The PRC-barrel domain-containing protein from Pyrococcus kukulkanii poses a mixed chemical problem. Its exposed strand edges offer backbone hydrogen bonds, but beside them hydrophobic patches lie among acidic and basic side chains, and a partner has to accommodate them all. Here that partner is an 89-residue minibinder.

The target: MKVRASRLRDKRVVTTAGLVLGEVYDILVDEKNGDVVAFLVDPTDEAKRILRPEKDGLLVVPSHTFVSVGDVLVIDHNSYLAHMHKLGKVVSNVL

The starting binder: MSRLIRLRDLEERLAALGVTDVQILFWTEPDGRPRLLILVQRRAPDGRPVFRPYDPDRGRAIEVEITVDDPDDPRLEARARAAWRRYRA

Modelled complex:
């Protein structure tokens, strides 16, 4: 897959379970080797009810959860939720 | 000093260093890992675009040139990736 990196901005981000996280705001890169470390996502209201954003209002979606990109950017649901759970960033509504 | 940078800040850094004719590509390794590849561009005397992968860690383009018929040549990415991998090996 070849795409200009700037074209990733504004792509809708969805998980493999159909949760719409939001839109790509920016990309976090390791400048020494070009690795994509994370996608920075401007979340939907729905996503914010489940997940606590960073102080700047963005979700940090680690690159190890990446599945594919086309019209949308697809993230592995279980991997991402497990990541956020470990960081204490899943907003519990059943406790 | 952080090695992590936002793409917007990387673009600004390149512009500040005078590296203004760039193409930044998103691509996926065969193992699924996403990466960026930075290409600096110039024009050959015959007008064809010439690209060199840029090493942001060393602040310079590598000594490999890739000439294509136009900037959207579908082979540019594969040729640039191969050159970058050999350089980093």
């Amino acid at each position: 897959m070849k795409v200009r990196a700037s074209r990733l901005r504004d792509k809708r981000v969805v998980t493999t379970a159909g949760l719409v996280l939001g839109e790509v705001y920016d990309i976090l890169v390791d400048e020494k080797n070009g690795d994509v470390v994370a996608f920075l996502v401007d979340p939907t209201d729905e996503a914010k009810r489940i997940l606590r954003p960073e102080k700047d209002g963005l979700l940090v979606v680690p690159s190890h959860t990446f599945v594919s990109v086309g019209d949308v950017l697809v993230i592995d649901h279980n991997s991402y939720l497990a990541h956020m759970h470990k960081l204490g960033k899943v907003v519990s509504n059943v406790l | 000093m952080s090695r992590l940078i936002r793409l917007r800040d990387l673009e600004e850094r390149l512009a500040a260093l005078g590296v203004t004719d760039v193409q930044i590509l998103f691509w996926t390794e065969p193992d699924g890992r996403p990466r960026l590849l930075i290409l600096v561009q110039r024009r050959a005397p015959d007008g064809r675009p010439v690209f060199r992968p840029y090493d942001p860690d060393r602040g310079r383009a590598i000594e490999v040139e890739i000439t294509v018929d136009d900037p959207d040549d579908p082979r540019l990415e594969a040729r640039a990736r191969a050159a970058w991998r050999r350089y980093r090996a």

All structures and binding effects here are model predictions, and experiments might show otherwise. At the outset, the binder's first strand pairs with the target around Val29, its second with the target's N-terminal strand, and its third with the target's Gly34 to Val36 stretch. Each variant is compared with the template, the best design up to that point. Residues are the binder's unless assigned to the target.

With Ile62 mutated to Pro, predicted association is disfavored relative to the template. Neither side chain at this loop position makes steady contact, but Arg3 and Leu25 stop packing against target Lys32 and Lys2, respectively. Proline's constrained backbone may act from a distance.

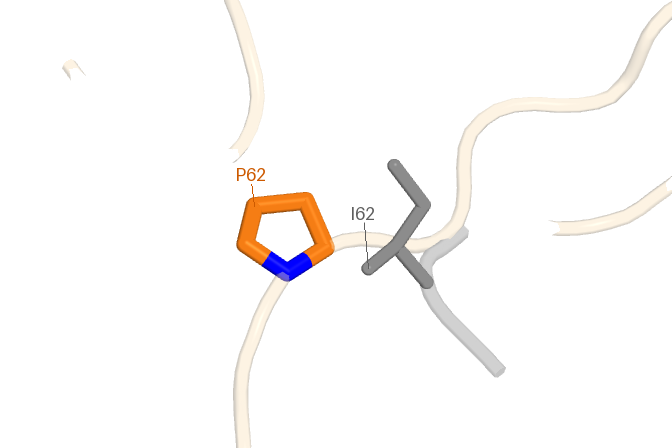
Ile62 to Pro, with no target residue near enough to draw; close-ups show old side chains in gray, new ones in orange and target residues in blue. These views use one predicted model apiece and draw its polar contacts as dashes; a bond that most other predictions lack is treated as absent in the text.

Gln23 to Tyr with Pro56 to Val is predicted to preserve affinity. On the second strand, Gln23 rests against target Arg4, whereas tyrosine hydrogen-bonds to it and also covers target Lys2 and Val3. The loop valine packs against target Val29, Glu31 and Gly34, where proline only grazed Glu31. The binder shifts, however, and Arg6 loses its salt bridge to target Asp56, perhaps cancelling these gains.

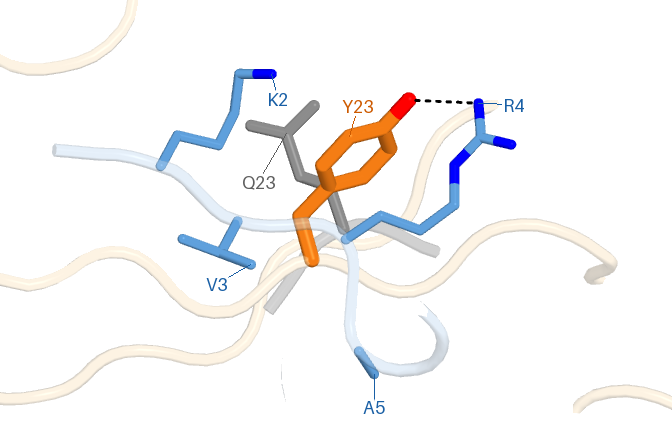
Gln23 to Tyr, with target Lys2, Val3, Arg4 and Ala5.

According to the prediction, Ile38 to Val with Pro56 to Val binds better, and the pair enters the template. Neither valine, in the third strand or the loop, holds a steady contact. Instead Ser2 gains a hydrogen bond to target Asp30, while Ile5 and Arg6 settle against target Glu31 and Asp26. The benefit looks indirect and cannot be assigned to either mutation.

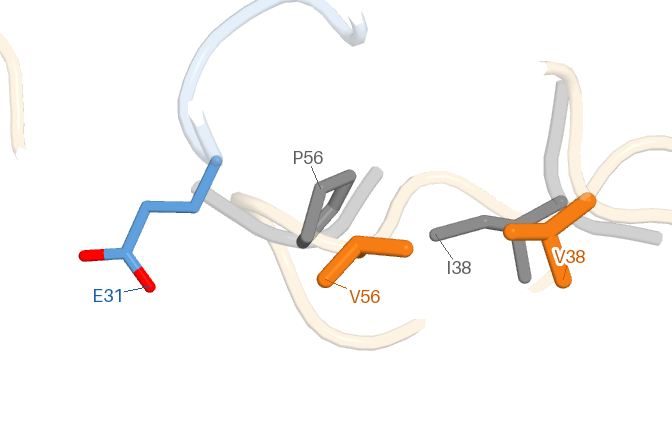
Pro56 to Val and Ile38 to Val, with target Glu31.

Leu25 to Gln with Pro74 to Tyr performs far worse in the model. Leu25 only brushes the target's N-terminal strand, glutamine packs against target Lys2, and loop position 74 stays out of contact. Yet Pro34 and Arg35 lose hydrogen bonds to the target's backbone. Either a more polar second strand or the loss of a loop proline could unsettle the fold.

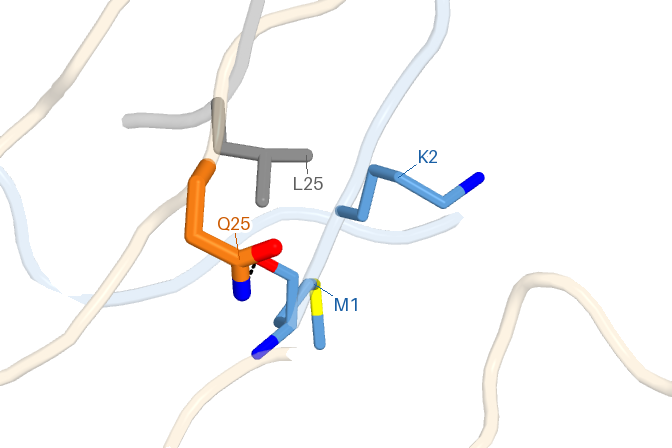
Leu25 to Gln, with target Met1 and Lys2.

With Gln23 to Tyr installed alone, the binder is expected to be inferior. The ring adds target Lys2 to the existing packing on Arg4, but this time forms no hydrogen bond. Thr28 also loses its backbone bond to target Met1, and Ser2 its bond to target Asp30, so the larger side chain may fit at its neighbors' expense.

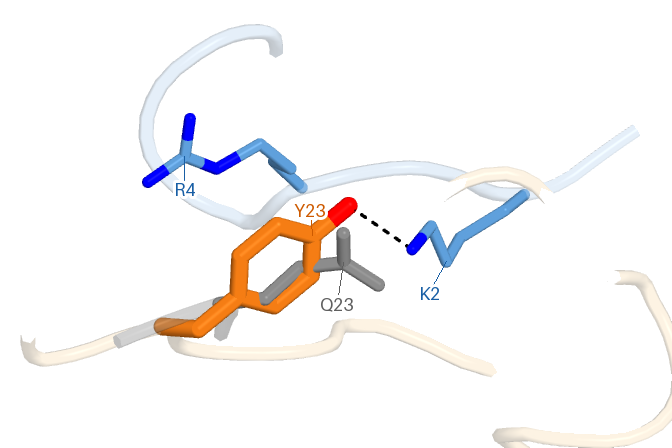
Gln23 to Tyr, with target Lys2 and Arg4.

The Leu37 to Ile variant binds worse in the prediction. On the third strand, leucine has no steady contact and isoleucine merely skims target Gly34 to Val36. The binder slides, with Val22 replacing Ile24 as backbone partner of target Ala5, and Leu7 loses its hydrogen bond to target Asp26. Apparently this change in strand register does not pay for itself here.

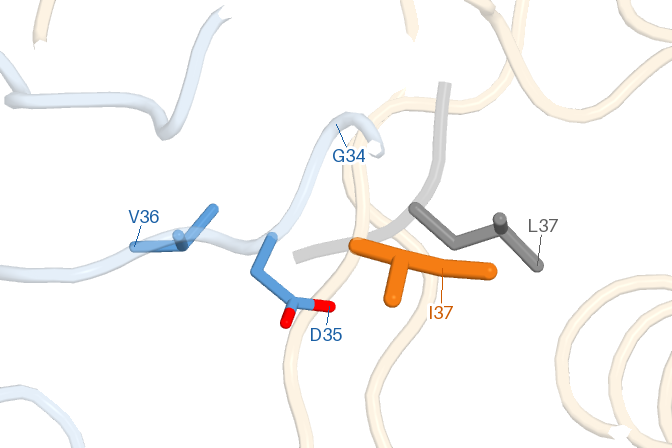
Leu37 to Ile, with target Gly34, Asp35 and Val36.

For Arg13 to His, computed association is disfavored. From the first helix, arginine forms a salt bridge with target Glu31, while the shorter, mostly neutral histidine makes no lasting contact. Losing that charge pair is the simplest explanation, although Phe26 and Thr28 also give up contacts.

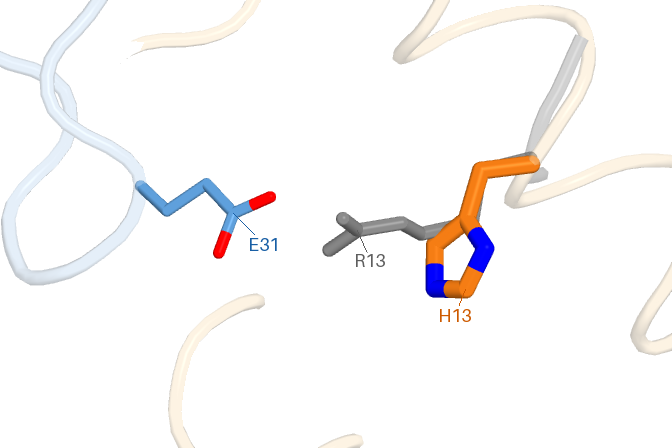
Arg13 to His, with target Glu31.

Leu4 to Met with Arg13 to Tyr is predicted to reduce affinity sharply. In the first strand, leucine packs against target Asp30 and Val37, but methionine keeps only Val37. Tyrosine, like histidine, forfeits the salt bridge to target Glu31. This fits a need for positive charge at position 13, though methionine may share the cost.

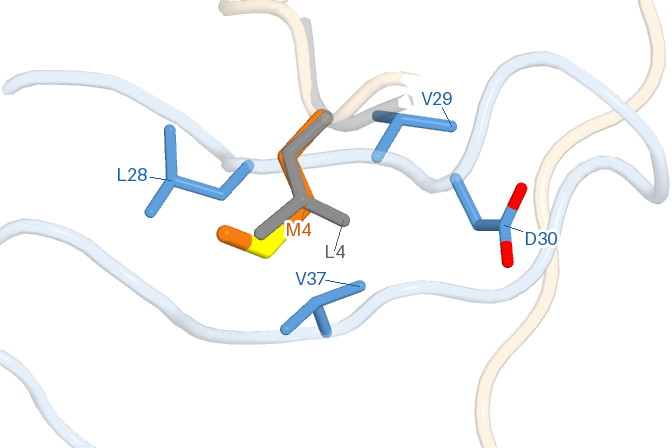
Leu4 to Met, with target Leu28, Val29, Asp30 and Val37.

By the prediction, Gln23 to Tyr with Pro34 to Arg binds far worse. Tyrosine packs against target Lys2 and Arg4 and hydrogen-bonds to the latter. In the third strand, arginine reaches the backbone of target Ser63 and Phe66 but abandons proline's packing and backbone bond with target Val36. The second strand changes register, and Arg13 loses its salt bridge. Since tyrosine alone costs less, a long charged residue probably suits this largely hydrophobic patch poorly.

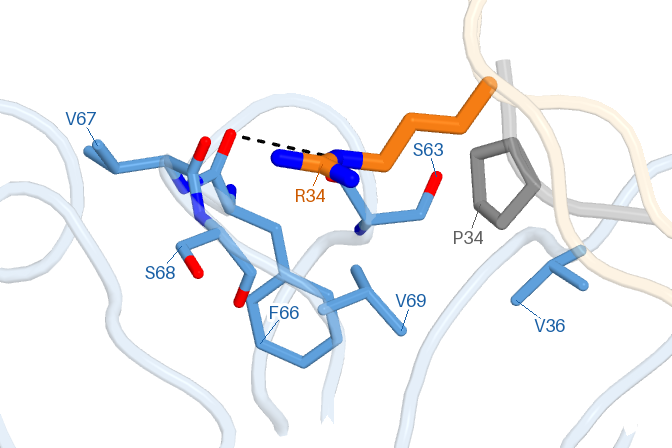
Pro34 to Arg, with target Val36, Ser63 and Phe66 through Val69.

Arg35 to Asn with Asp57 to Arg fares worse in the model. Third-strand Arg35 pairs with target Asp35 and hydrogen-bonds to the backbone of target Asn33, and asparagine does neither. Loop position 57 still lies against target Lys32, now with a like charge. Both mutations look electrostatically unfavorable, and their effects cannot be separated.

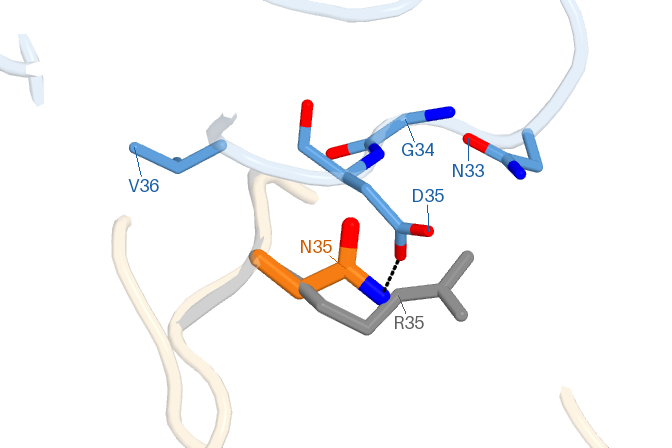
Arg35 to Asn, with target Asn33, Gly34, Asp35 and Val36.

With Leu36 to Ile, the binder is expected to be superior, and this mutation joins the template. The third-strand residue keeps its backbone bond to target Gly34 and its packing on target Val29, while trading target Val36 for closer contact with Gly34. Phe26 gains target Ala5, though some contacts elsewhere lapse. Beta-branched residues favor strands, which may explain more than the contacts do.

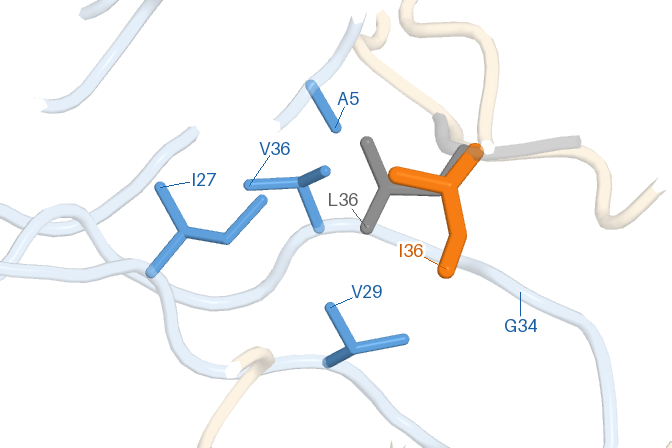
Leu36 to Ile, with target Ala5, Ile27, Val29, Gly34 and Val36.

The Phe26 to Leu and Arg75 to Gln variant is modelled to bind worse. From the second strand, phenylalanine fills a hydrophobic pocket of target Val3, Ala5, Leu8, Val36, Phe39, Phe66 and Val69. Leucine keeps the backbone pairing but packs only against target Leu8 and Phe39. Position 75, in the second helix, has no steady contact either way, so the underfilled pocket is the likelier cause.

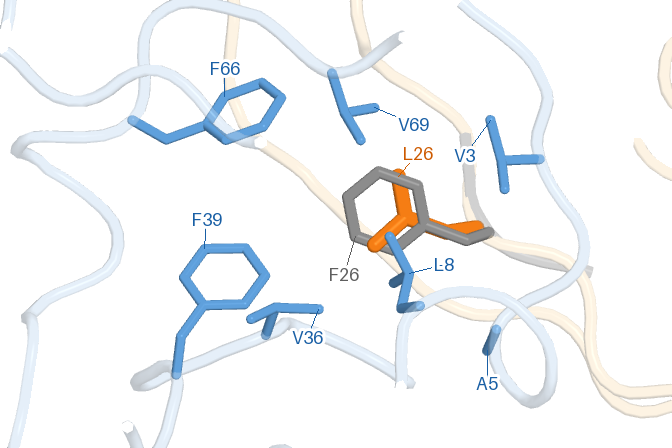
Phe26 to Leu, with target Val3, Ala5, Leu8, Val36, Phe39, Phe66 and Val69.

With Ile36 to Ala and Glu77 to Asp, predicted association is strongly disfavored. Alanine leaves target Val29 and Gly34 to pair with target Val36, and the second strand slips too. On the second helix, aspartate bonds to the backbone of target Met1, where glutamate only grazed target Lys2. A methyl group may be too small to replace isoleucine's packing.

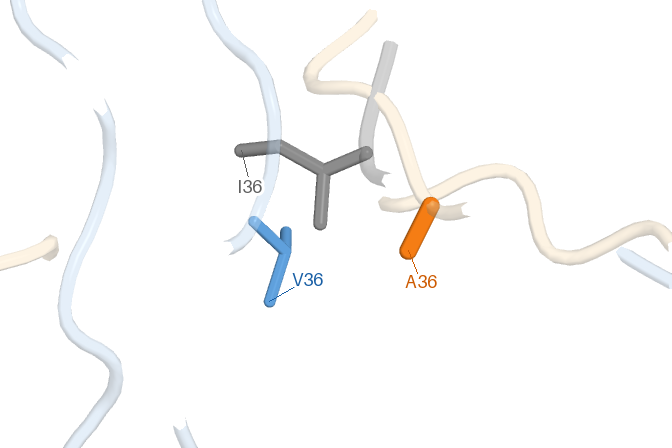
Ile36 to Ala, with target Val36.

Arg3 to Gly with Glu77 to Asp is predicted to leave affinity about unchanged. In the N-terminal loop, glycine loses arginine's packing and salt bridge with target Glu31 but keeps the backbone bond, while aspartate packs against target Lys2. Unless the mutations offset each other, Arg3 matters chiefly for its backbone, and alanine was the main liability in the preceding variant.

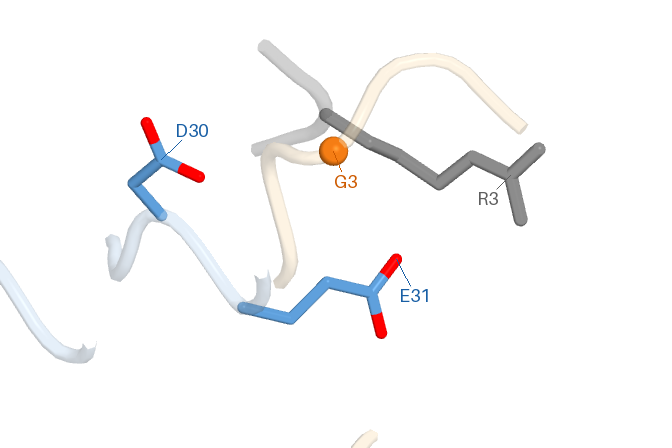
Arg3 to Gly, with target Asp30 and Glu31.

According to the prediction, Arg6 to Trp binds much as the template does. This first-strand arginine packs against target Leu40 and pairs with target Asp56. Tryptophan gives up the charge pair but spreads over target Asp26, Ile27, Leu28 and Leu40, apparently an even exchange.

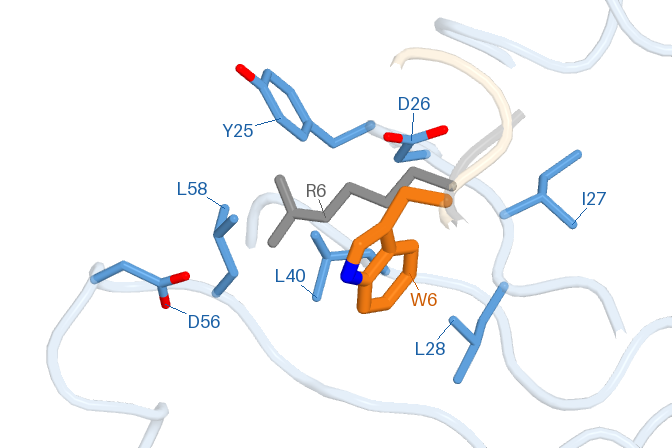
Arg6 to Trp, with target Tyr25 through Leu28, Leu40, Asp56 and Leu58.

Pro71 to Ala performs on par with the template in the model. The loop proline hardly meets target Arg4, whereas alanine hydrogen-bonds to it through the backbone. Such a peripheral bond may be worth little in competition with water.

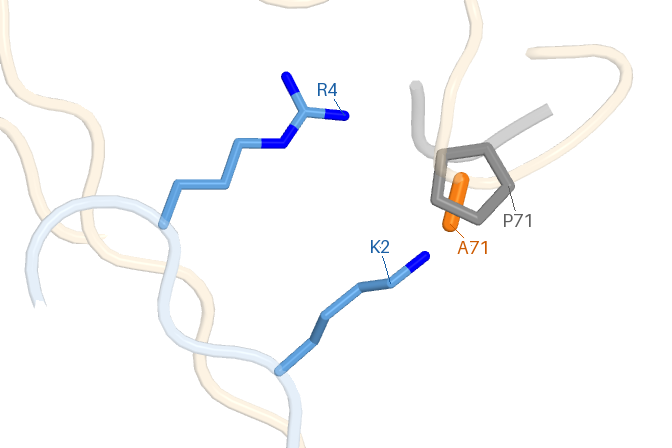
Pro71 to Ala, with target Lys2 and Arg4.

With Gln23 to Tyr and Leu37 to Ile installed together, the binder is expected to be superior, and both enter the template. Where glutamine now only brushes target Arg4, tyrosine hydrogen-bonds to it and lies along target Lys2 to Arg4. Ile37 again just skims target Gly34 to Val36. The binder shifts, bringing Leu4 onto target Val90 and separating Arg6 from target Asp56. Each mutation alone was unfavorable while position 36 was leucine, so the gain probably depends on their combination, on Ile36, or on both.

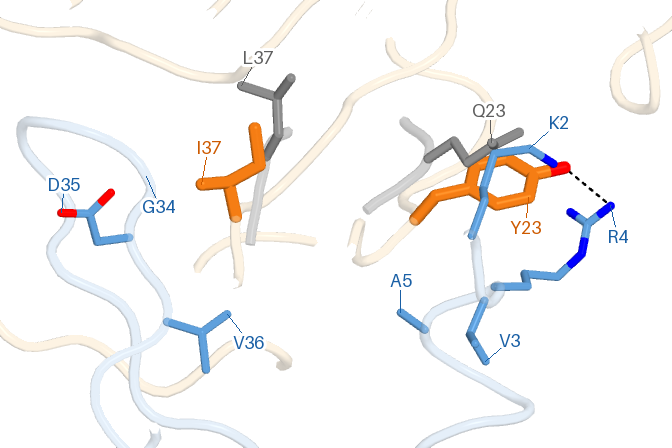
Gln23 to Tyr and Leu37 to Ile, with target Lys2 through Ala5 and Gly34 through Val36.

The Ile5 to Phe and Arg8 to Ala variant is computed to bind worse. Phenylalanine preserves isoleucine's first-strand contacts with target Val29 and Glu31. In the first helix, alanine relieves a like-charge approach to target Arg9, but loses the salt bridge to target Asp26 and the bond to the backbone of target Tyr25. Arg13 also parts from target Glu31. These polar losses plausibly dominate, though phenylalanine's bulk may contribute.

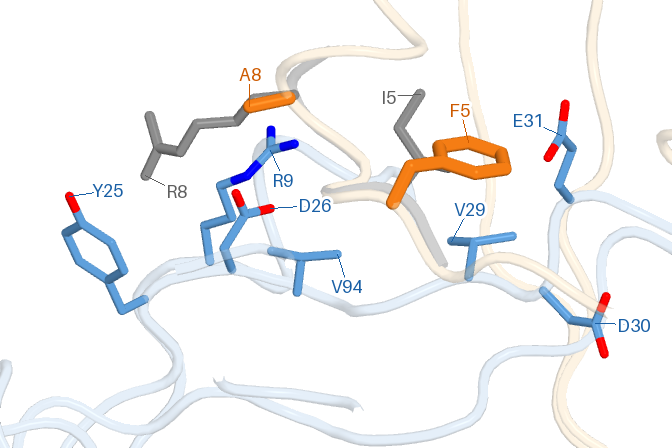
Ile5 to Phe and Arg8 to Ala, with target Arg9, Tyr25, Asp26, Val29, Asp30, Glu31 and Val94.

For Arg6 to Phe with Trp84 to Asn, predicted association is strongly disfavored. Phenylalanine loses arginine's bond to the backbone of target Val94 but packs broadly on target Asp26, Leu28, Leu40, Val94 and Leu95. Position 84 loses only a glancing contact with target Asp35. The binder moves, pulling Leu4 off target Val37 and Val90. As an earlier template tolerated tryptophan at position 6, removing Trp84 from the second helix may damage the fold, but neither mutation is isolated.

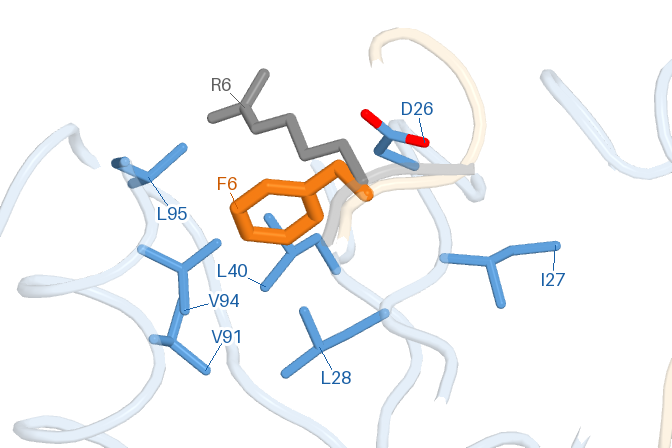
Arg6 to Phe, with target Asp26, Ile27, Leu28, Leu40, Val91, Val94 and Leu95.

The best design overall carries Gln23 to Tyr, Leu36 to Ile, Leu37 to Ile, Ile38 to Val and Pro56 to Val. It is predicted to bind far better than the starting binder, with a confidently modelled interface.

Its sequence: MSRLIRLRDLEERLAALGVTDVYILFWTEPDGRPRIIVLVQRRAPDGRPVFRPYDVDRGRAIEVEITVDDPDDPRLEARARAAWRRYRA

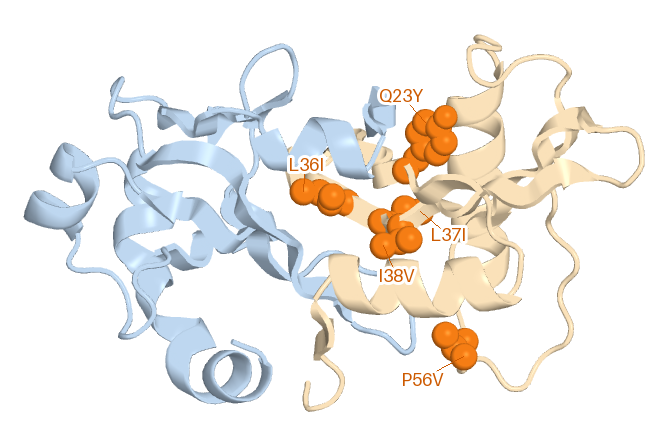
The final complex, with the target in pale blue, the binder in pale orange and side chains that differ from the start as orange spheres.

The predictions favor a binder that pairs with the target's exposed backbone at several places. Arg3, Ile5 and Leu7 bond to target Glu31, Val29 and Ile27. In a register shifted from the start, Val22, Ile24 and Phe26 pair with target Ala5, Val3 and Met1, while Ile36 and Val38 pair with target Val36 and Gly34. A shifted register also appears in weaker variants, so the side chains must suit it.

The favored side chains are a large aromatic at 26 for the pocket around target Phe39 and Phe66, isoleucine at 36 and compact proline at 34. Tyr23 along target Lys2 to Arg4 is favored only in the company of Ile36 and Ile37. Around this core, the models prefer Arg8 facing target Asp26, Arg13 facing target Glu31 and an acid at 57 beside target Lys32. Positions 3, 6 and 71 look more permissive in the templates where they were varied. The predictions argue against shrinking the hydrophobic anchors, placing a long charged residue at 34, removing the first helix's salt bridges, or assuming that a residue with little target contact is free to change.